Q: On a helix of chorismate mutase from Methanobacteriaceae, a glutamate sits ringed by side chains from both halves of a designed antibody Fv. What does the surface around it ask of a binder?

The target sequence is: MEHQSLNKERFKDLENSKKILEDSRREIDQIDSELIDLIQKRTSLAKDIVMAKIALDMDIYDESREKLIYEKIIKIANDKDLNENIRNSIIEIVNILTSLSKSEQKKIIDKNL

The starting Fv is: VH: QVQLQQSGPRLVRPSQTLSLTCAISGDSVSSSVSVWSWIRQSPSRGLEWLGRTSYQYGWENEYAVSVKSRITVNPDTSRNQFTLQLNSVTPEDTALYYCARSNNGFFGVLFDYWGQGTLVTVSS VL: QSALTQPASVSGSPGQSITISCTGTSSDVRNLDSLTWYQQHPDKAPKVLLYYADLRASGVSSRFSGSKSGNTASLTISGLQAEDQADYHCSSRARGDTWVFGGGTKLTVL

Modelled complex:
């Protein structure tokens, strides 16, 4: 009796676990698509940013602005009560995104000069 | 974890070329977010940034004005390393040489990993 | 001479606070927005303490703090301890995507 009940519960649990895994994977796929769209949109602003900087006679390196971006990201992470590992990962992601934006700005400058 | 391991001769004669190598583990010399620099230190001048190589839409270099006519920094992707060549050395080039990593993003203002240092003496 | 000027030496007693200055002396190092502080113990490579003038690197004690005003940045060490005895360097981005370091400051803890 106990063996039959445990086997049925294990099988039911495995079916539910498989569904949870598949549903989670579908949600991650959708999130990844949205992340790619947002990264593309953020990166596409490089042209407008660099053209504005040229018109204002500004250096493309603007460390005061980069510090403000960092502080805003930290504030958002703190407001969401993110643990240290997630917060550090977000900081690394933002570092990559700012690197990408600066590379695109430099590429636009190099082509127009 | 990133580690930078330096190698090269510790004694160089005046007018010769100083050549040093920095081997990288835990990162790639061709990483699009990493910047690879040479920095030297002497009692008379303190720390002195010499130059860098980095990969974006191709290999890019920048050198300090003080050494620009004599310096080359070259990446080697097959060995995952980068080198310093400093031509026509004088005793003024005697220093402790470091390789160091920085970044081209938000953390680009700092050098987060350094090699162990190589004391190079330029003397007859 | 270096585009960043630091005092050659400073000293203090355990428990005291000390301040090390770093002053930009060239138009190539204007506003110190990229100002970074390093600590260097004998026979070791420099270690980042602060960056962007006042942001503390991971694992750095809150006894280390930074500020800037005009062309001068300051590193303040409170509650001085024996292990704080080291050389301290400032650095800044300079014109043309280059870097400069200050001459360094030797801190002696008496």
């Amino acid at each position: 009796m106990e063996h039959q009940s445990l086997n049925k519960e294990r099988f039911k649990d495995l079916e539910n676990s498989k569904k949870i895994l598949e549903d989670s994977r579908r949600e991650i796929d959708q999130i990844d698509s949205e992340l790619i769209d947002l990264i593309q949109k953020r990166t596409s602003l490089a042209k407008d940013i660099v053209m504005a900087k040229i018109a204002l006679d500004m250096d493309i390196y603007d460390e005061s602005r980069e510090k403000l971006i960092y502080e805003k990201i930290i504030k958002i992470a703190n407001d969401k009560d993110l643990n240290e590992n997630i917060r550090n990962s977000i900081i690394e992601i933002v570092n990559i995104l700012t690197s990408l934006s600066k590379s695109e700005q430099k590429k636009i400058i190099d082509k127009n000069l | 974890q990133v580690q930078l391991q330096q190698s090269g001769p510790r004694l160089v004669r005046p007018s010769q070329t100083l050549s040093l190598t920095c081997a990288i583990s835990g990162d790639s010399v061709s990483s699009s977010v990493s910047v690879w620099s040479w920095i030297r230190q002497s009692p008379s001048r303190g720390l002195e940034w010499l130059g860098r190589t980095s990969y974006q839409y191709g290999w890019e270099n920048e050198y300090a004005v003080s050494v620009k006519s004599r310096i080359t920094v070259n990446p080697d992707t097959s060995r995952n390393q980068f080198t310093l060549q400093l031509n026509s050395v004088t005793p003024e080039d005697t220093a402790l040489y470091y390789c160091a990593r920085s970044n081209n993003g938000f953390f680009g203002v700092l050098f987060d990993y350094w090699g162990q240092g190589t004391l190079v003496t330029v003397s007859s | 001479q270096s585009a960043l000027t630091q005092p050659a030496s400073v000293s203090g007693s355990p428990g005291q606070s000390i301040t090390i200055s770093c002053t930009g002396t060239s138009s190539d190092v204007r506003n110190l927005d990229s100002l970074t502080w390093y600590q260097q113990h004998p026979d070791k490579a420099p270690k980042v303490l602060l960056y962007y003038a006042d942001l503390r690197a991971s694992g750095v004690s809150s006894r280390f703090s930074g500020s800037k005003s005009g062309n001068t940045a300051s590193l303040t060490i409170s509650g001085l301890q024996a292990e704080d005895q080291a050389d301290y360097h400032c650095s800044s981005r300079a014109r043309g995507d280059t870097w400069v370091f200050g001459g360094g400051t030797k801190l002696t803890v008496l």

A: That residue is Glu63, and the site extends from it across helical surfaces and an adjoining loop. All structures and binding effects here are inferred by computation, not observed. Antibody residues carry H: or L: for the heavy or light chain, numbered sequentially along each, and target residues have no prefix. Each variant is compared with the parent sequence, the best design up to that point.

Q: What happens with L:Ser34 to Lys, in CDR-L1?

A: It is predicted to weaken binding. The serine rests against Glu63, and the lysine variant yields no reliable model of the complex. A positive charge beside a glutamate looks attractive, but the long side chain may simply lack room.

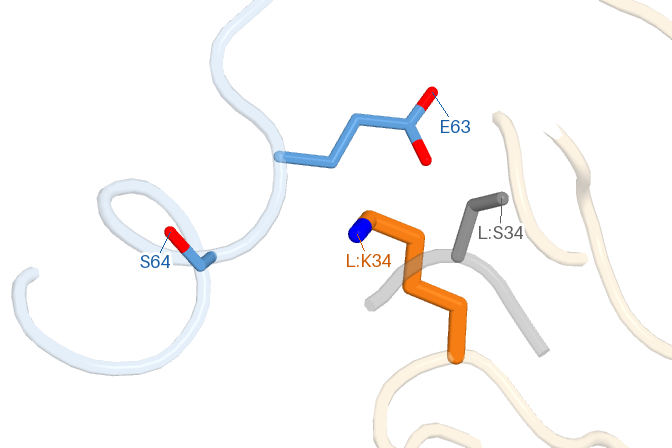
L:Ser34 to Lys, with the old side chain in gray, the new one in orange, and target residues Glu63 and Ser64 in blue. The close-ups each come from a single predicted structure, whose polar contacts are dashed; the discussion ignores those that don't recur across predictions.

Q: And H:Ser32 to Gln, in CDR-H1?

A: Predicted affinity is about the same, so the parent sequence stays. Both side chains only graze Ser99, and the longer amide finds no new partner.

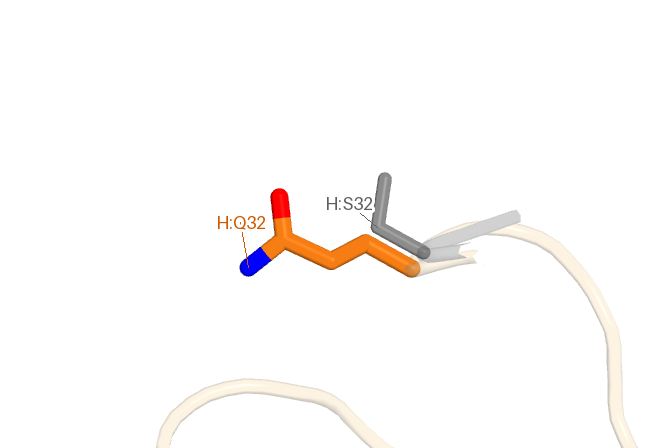
H:Ser32 to Gln, with no target residue close enough to be drawn.

Q: How does H:Phe106 to Leu, in CDR-H3, fare?

A: It ranks higher and becomes the parent sequence. Phenylalanine lies against Glu66, Tyr70 and Asn95. Leucine gives up Tyr70 but adds Ile69, Val94 and Thr98, and the backbone hydrogen bond to Asn95 survives. A branched aliphatic side chain probably fits this partly nonpolar patch more closely than a flat ring does.

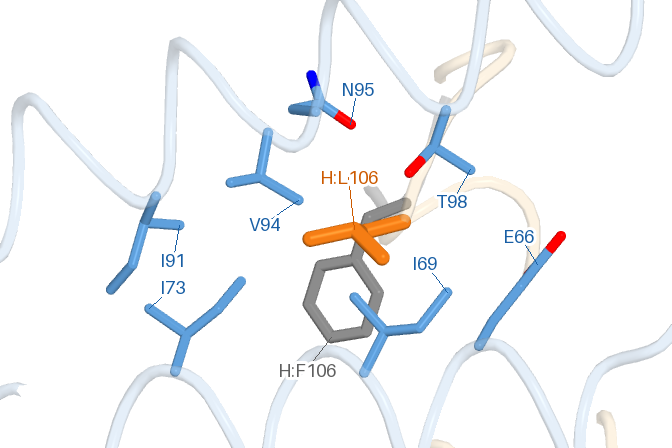
H:Phe106 to Leu among target residues including Glu66, Ile69, Val94, Asn95 and Thr98.

Q: What about L:Asp97 to Trp, in CDR-L3?

A: Predicted affinity falls sharply. The aspartate touches Tyr61 in the target's loop and hydrogen-bonds to it, whereas the tryptophan variant cannot be placed with confidence. The indole may be too bulky here, and it cannot accept a hydrogen bond as a carboxylate does.

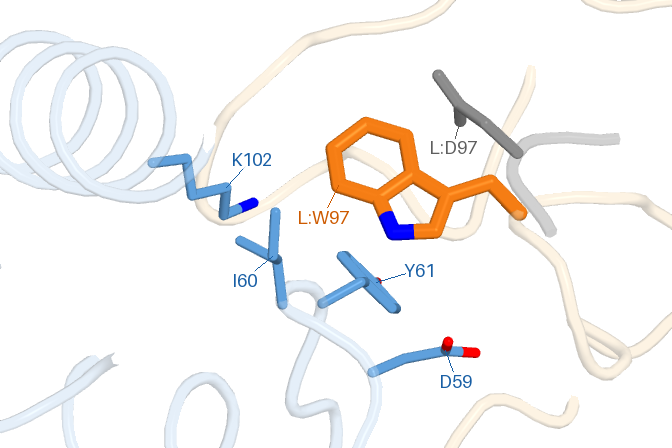
L:Asp97 to Trp near Asp59, Ile60, Tyr61 and Lys102.

Q: What does H:Gly108 to Ser do in CDR-H3?

A: It is predicted to strengthen binding, and it joins H:Leu106 in the parent sequence. Glycine has no lasting contact with the target, while serine hydrogen-bonds to Glu66. A small hydroxyl suits a carboxylate, which plausibly explains the gain. Other contacts shift too: L:Arg30 gains a salt bridge to Glu63 and L:Asp33 a hydrogen bond to Ser64, while H:Gly105 loses its backbone bond to Lys102.

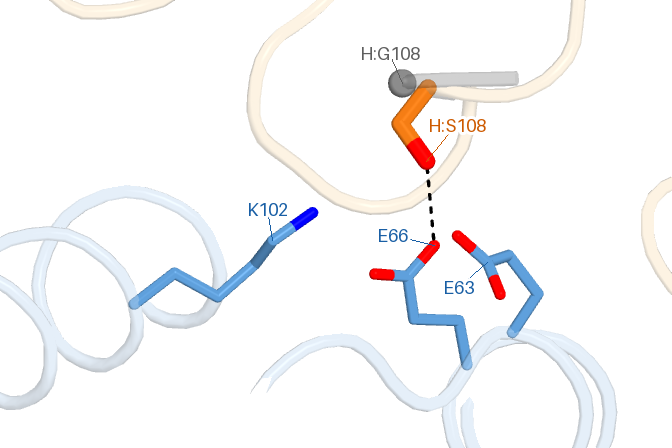
H:Gly108 to Ser beside Glu63, Glu66 and Lys102.

Q: In the same loop, what comes of H:Asn104 to His?

A: The variant ranks far lower. Asparagine hydrogen-bonds to Ser99 and Ser103. Histidine still leans on Ser99 and keeps the backbone bond to Lys102, but it bonds to neither serine. The ring presumably cannot put its polar atoms where the amide does.

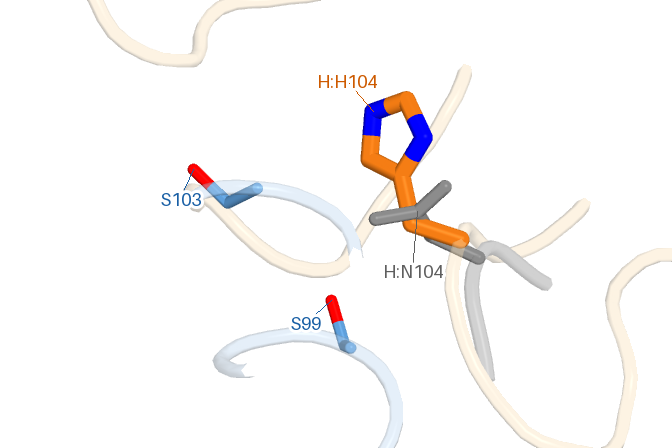
H:Asn104 to His next to Ser99 and Ser103.

Q: And H:Ser108 to Asn?

A: This edit is predicted to diminish binding greatly. Asparagine still hydrogen-bonds to Glu66, so that bond alone does not account for serine's advantage. Elsewhere, H:Asn104 stops packing against Ser99, and L:Arg30 loses Tyr61 and Glu63. Since serine outranks both glycine and asparagine, the position seems to want a polar group on a very small side chain.

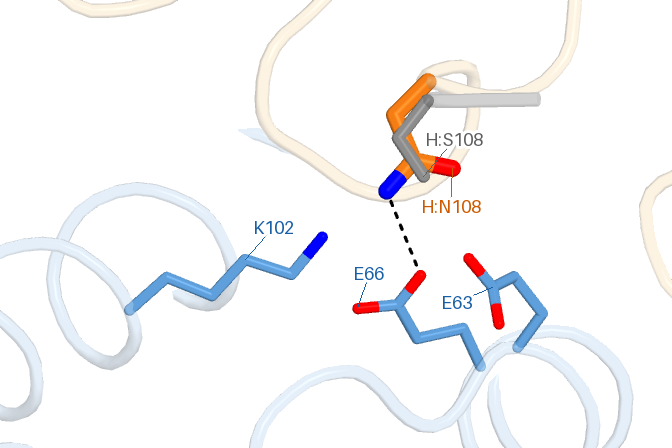
H:Ser108 to Asn with Glu63, Glu66 and Lys102.

Q: What if H:Val33 to Ser, in CDR-H1, comes together with L:Arg30 to Asn, in CDR-L1?

A: Predicted affinity falls steeply. Valine makes nonpolar contact with Ile96, whereas serine only brushes Ser99. Arginine lies against Tyr61 and pairs with Glu63, whereas the shorter, neutral asparagine holds on to nothing. L:Asp33 also loses its bonds to Ser64 and Lys67. Either edit, or both, could be responsible.

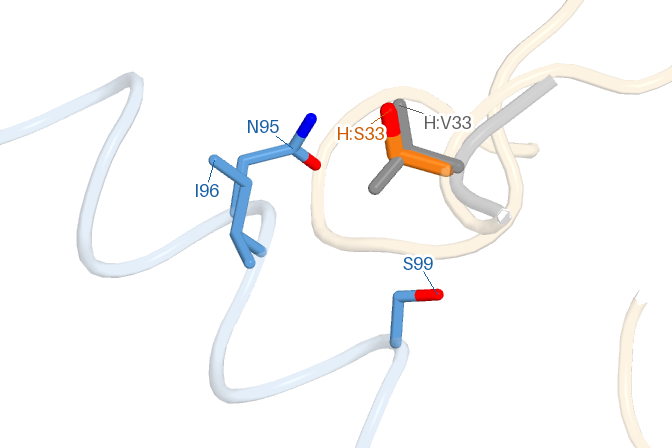
H:Val33 to Ser near Asn95, Ile96 and Ser99.

Q: How about H:Ser32 to Tyr?

A: It ranks lower. In this parent sequence the residue bonds to Ser99 through its backbone, and tyrosine does the same. The losses appear on the other chain, where L:Asp33 gives up its bonds to Ser64 and Lys67, and L:Tyr51 its bond to Tyr70. Given that glutamine is tolerated, the bulkier ring may shift how the Fv sits, but the local contacts do not explain the result.

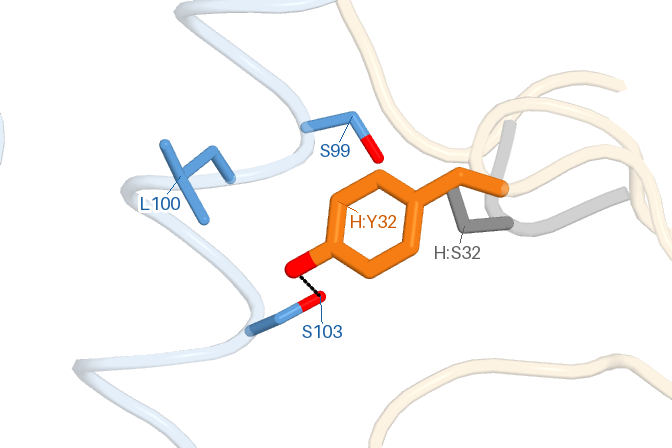
H:Ser32 to Tyr alongside Ser99, Leu100 and Ser103.

Q: What is the effect of H:Gly58 to Lys, in CDR-H2?

A: The ranking is essentially unchanged, and the edit is not carried forward. Glycine has no steady partner, while lysine forms a salt bridge with Asp110. Neighbouring H:Tyr57, however, trades its contacts with Ser103 and Glu104 for Lys106 and Asp110. The changes may cancel, or a salt bridge at the edge of the site may be worth little.

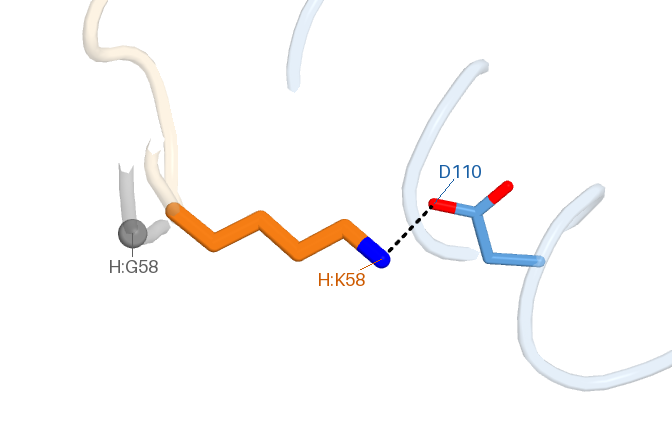
H:Gly58 to Lys with target residue Asp110.

Q: Back in CDR-H3, what about H:Leu106 to Ser?

A: It is predicted to weaken binding severely. Leucine nestles against Ile69, Val94, Asn95 and Thr98, and with serine no dependable bound arrangement emerges. Set beside phenylalanine and leucine, this suggests that the patch needs nonpolar bulk, with shape deciding between side chains that supply it.

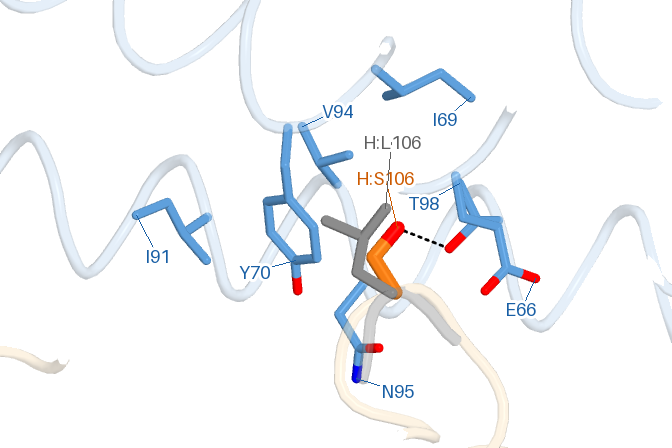
H:Leu106 to Ser among target residues including Ile69, Val94, Asn95 and Thr98.

Q: And its neighbour, H:Gly105 to Lys?

A: That variant ranks much lower. Glycine skims Glu66, Asn95, Thr98, Ser99 and Lys102, and the lysine variant has no trustworthy placement. Light contact on so many sides may mean a tight space that a side chain would overfill.

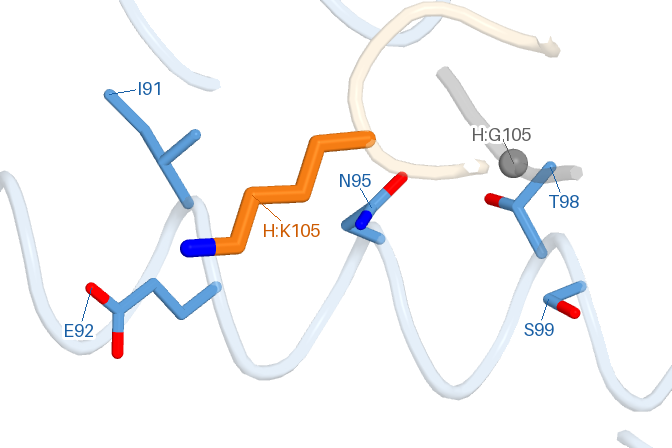
H:Gly105 to Lys, laid onto the pose of the parent sequence, near Ile91, Glu92, Asn95, Thr98 and Ser99.

Q: What follows from pairing H:Asn103 to Leu, in CDR-H3, with L:Asp33 to Tyr, in CDR-L1?

A: Together they are predicted to diminish binding markedly. H:Asn103 hydrogen-bonds to Asn95, while L:Asp33 bonds to Ser64 and forms a salt bridge with Lys67. The variant's complex is too uncertain to read contacts from. Leucine lacks the amide and tyrosine lacks the charge, so both are plausible causes, but their shares cannot be separated.

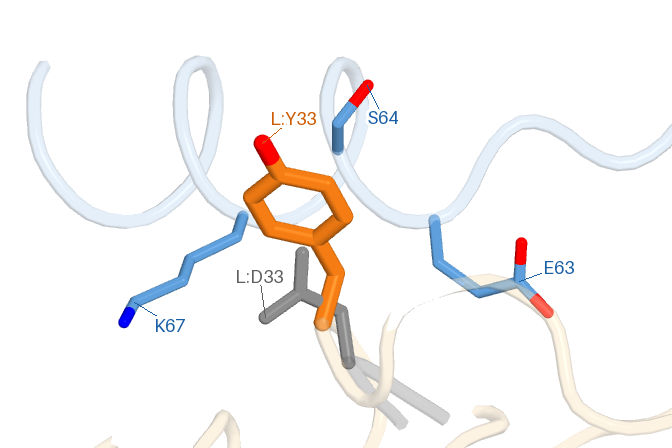
L:Asp33 to Tyr beside Glu63, Ser64 and Lys67.

Q: How does L:Asp33 to His do on its own?

A: Predicted affinity falls. Histidine still touches Ser64 but loses the hydrogen bond to it and the salt bridge to Lys67. Nearby, L:Arg30 lets go of Tyr61 and Glu63. A compact acid appears better matched to this serine and lysine than a mostly neutral ring.

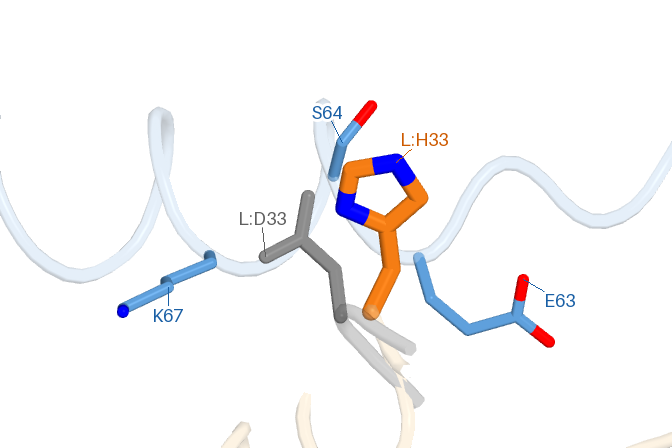
L:Asp33 to His with Glu63, Ser64 and Lys67.

Q: What about H:Gly105 to His?

A: It ranks far below the parent sequence. As with lysine, glycine's glancing contacts give way to a complex that cannot be modelled confidently. Two quite different side chains have the same effect, which points to a lack of space or to a backbone shape that favors glycine.

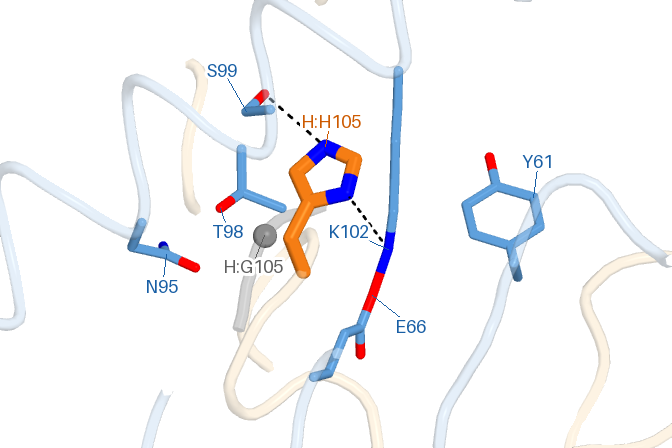
H:Gly105 to His amid Tyr61, Glu66, Asn95, Thr98, Ser99 and Lys102.

Q: What happens when H:Val109 to Ser, in CDR-H3, is combined with L:Ser34 to Gly?

A: The pair is predicted to boost binding, and both edits enter the parent sequence. Both original residues press against Glu63. Afterwards H:Ser109 hydrogen-bonds to it, and L:Gly34 scarcely reaches it. The carboxylate may benefit from a polar partner, from extra room, or from both, as neither edit is tested alone. Among other shifts, H:Asn104 gains a hydrogen bond to Tyr61 and H:Gly105 regains its backbone bond to Lys102, while L:Arg30 leaves Tyr61 and Glu63.

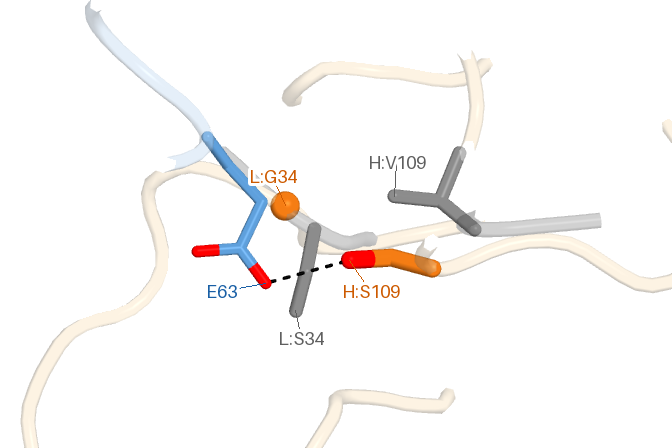
H:Val109 to Ser and L:Ser34 to Gly around Glu63.

Q: And L:Arg30 to His together with L:Asp54 to Ser, in CDR-L2?

A: Predicted affinity holds about level, so the parent sequence is kept. Arginine, by now paired with Asp57, gives way to a histidine that hydrogen-bonds to Asp59 and Glu63 and rests on Tyr61. Meanwhile L:Asp54's salt bridge to Lys67 shrinks to a faint touch from serine. A gain at one position may offset a loss at the other, or both may matter little.

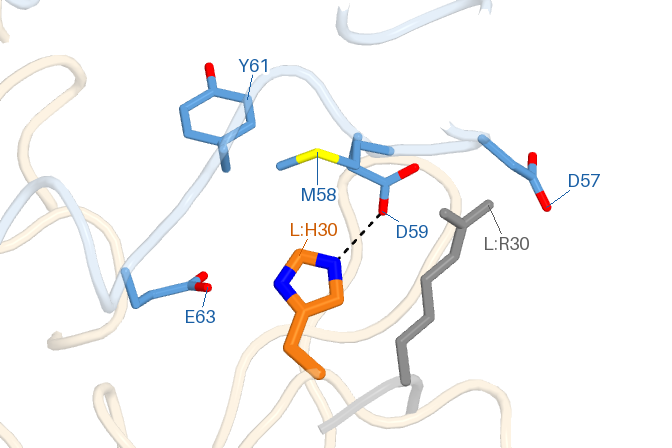
L:Arg30 to His near Asp57, Met58, Asp59, Tyr61 and Glu63.

Q: Which design ranks highest overall?

A: It is the one carrying H:Phe106 to Leu, H:Gly108 to Ser, H:Val109 to Ser and L:Ser34 to Gly. It ranks far higher than the start, and its interface is predicted with moderate confidence.

Its sequence is: VH: QVQLQQSGPRLVRPSQTLSLTCAISGDSVSSSVSVWSWIRQSPSRGLEWLGRTSYQYGWENEYAVSVKSRITVNPDTSRNQFTLQLNSVTPEDTALYYCARSNNGLFSSLFDYWGQGTLVTVSS VL: QSALTQPASVSGSPGQSITISCTGTSSDVRNLDGLTWYQQHPDKAPKVLLYYADLRASGVSSRFSGSKSGNTASLTISGLQAEDQADYHCSSRARGDTWVFGGGTKLTVL

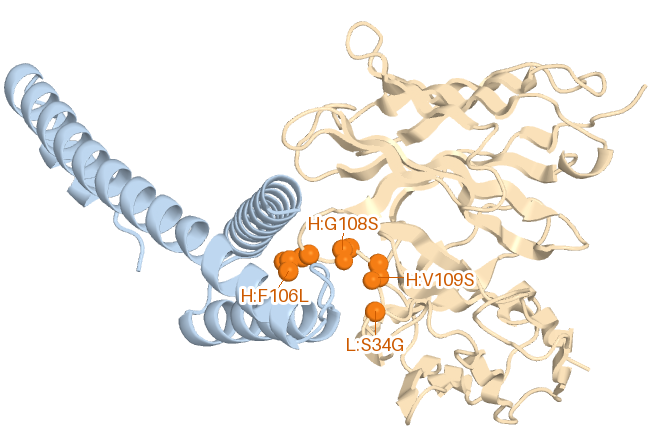
The whole final complex, with the target in pale blue, the binder in pale orange, and side chains that differ from the start as orange spheres.

Q: So what does this target want from a binder?

A: The predictions favor a closely fitted CDR-H3 with a nonpolar anchor among small or polar residues. Leucine at H:106 supplies that anchor near Ile69, beside H:Phe107 on Tyr70 and Ile91. Glycine is favored at H:105, asparagine at H:104 facing Ser99, and serine at H:108 facing Glu66. Around Glu63, serine at H:109 and glycine at L:34 are favored as a pair.

In the light chain, the predictions prefer aspartate at L:33 and L:97 to the rings tried there. They also support keeping H:Val33 and H:Asn103, though only through paired edits. What they disfavor is added bulk at H:104, H:105, H:108 or L:34, and the loss of nonpolar bulk at H:106. An opposite charge alone does not suffice: lysine is predicted to weaken binding at L:34, beside Glu63, and to leave it about unchanged at H:58, beside Asp110.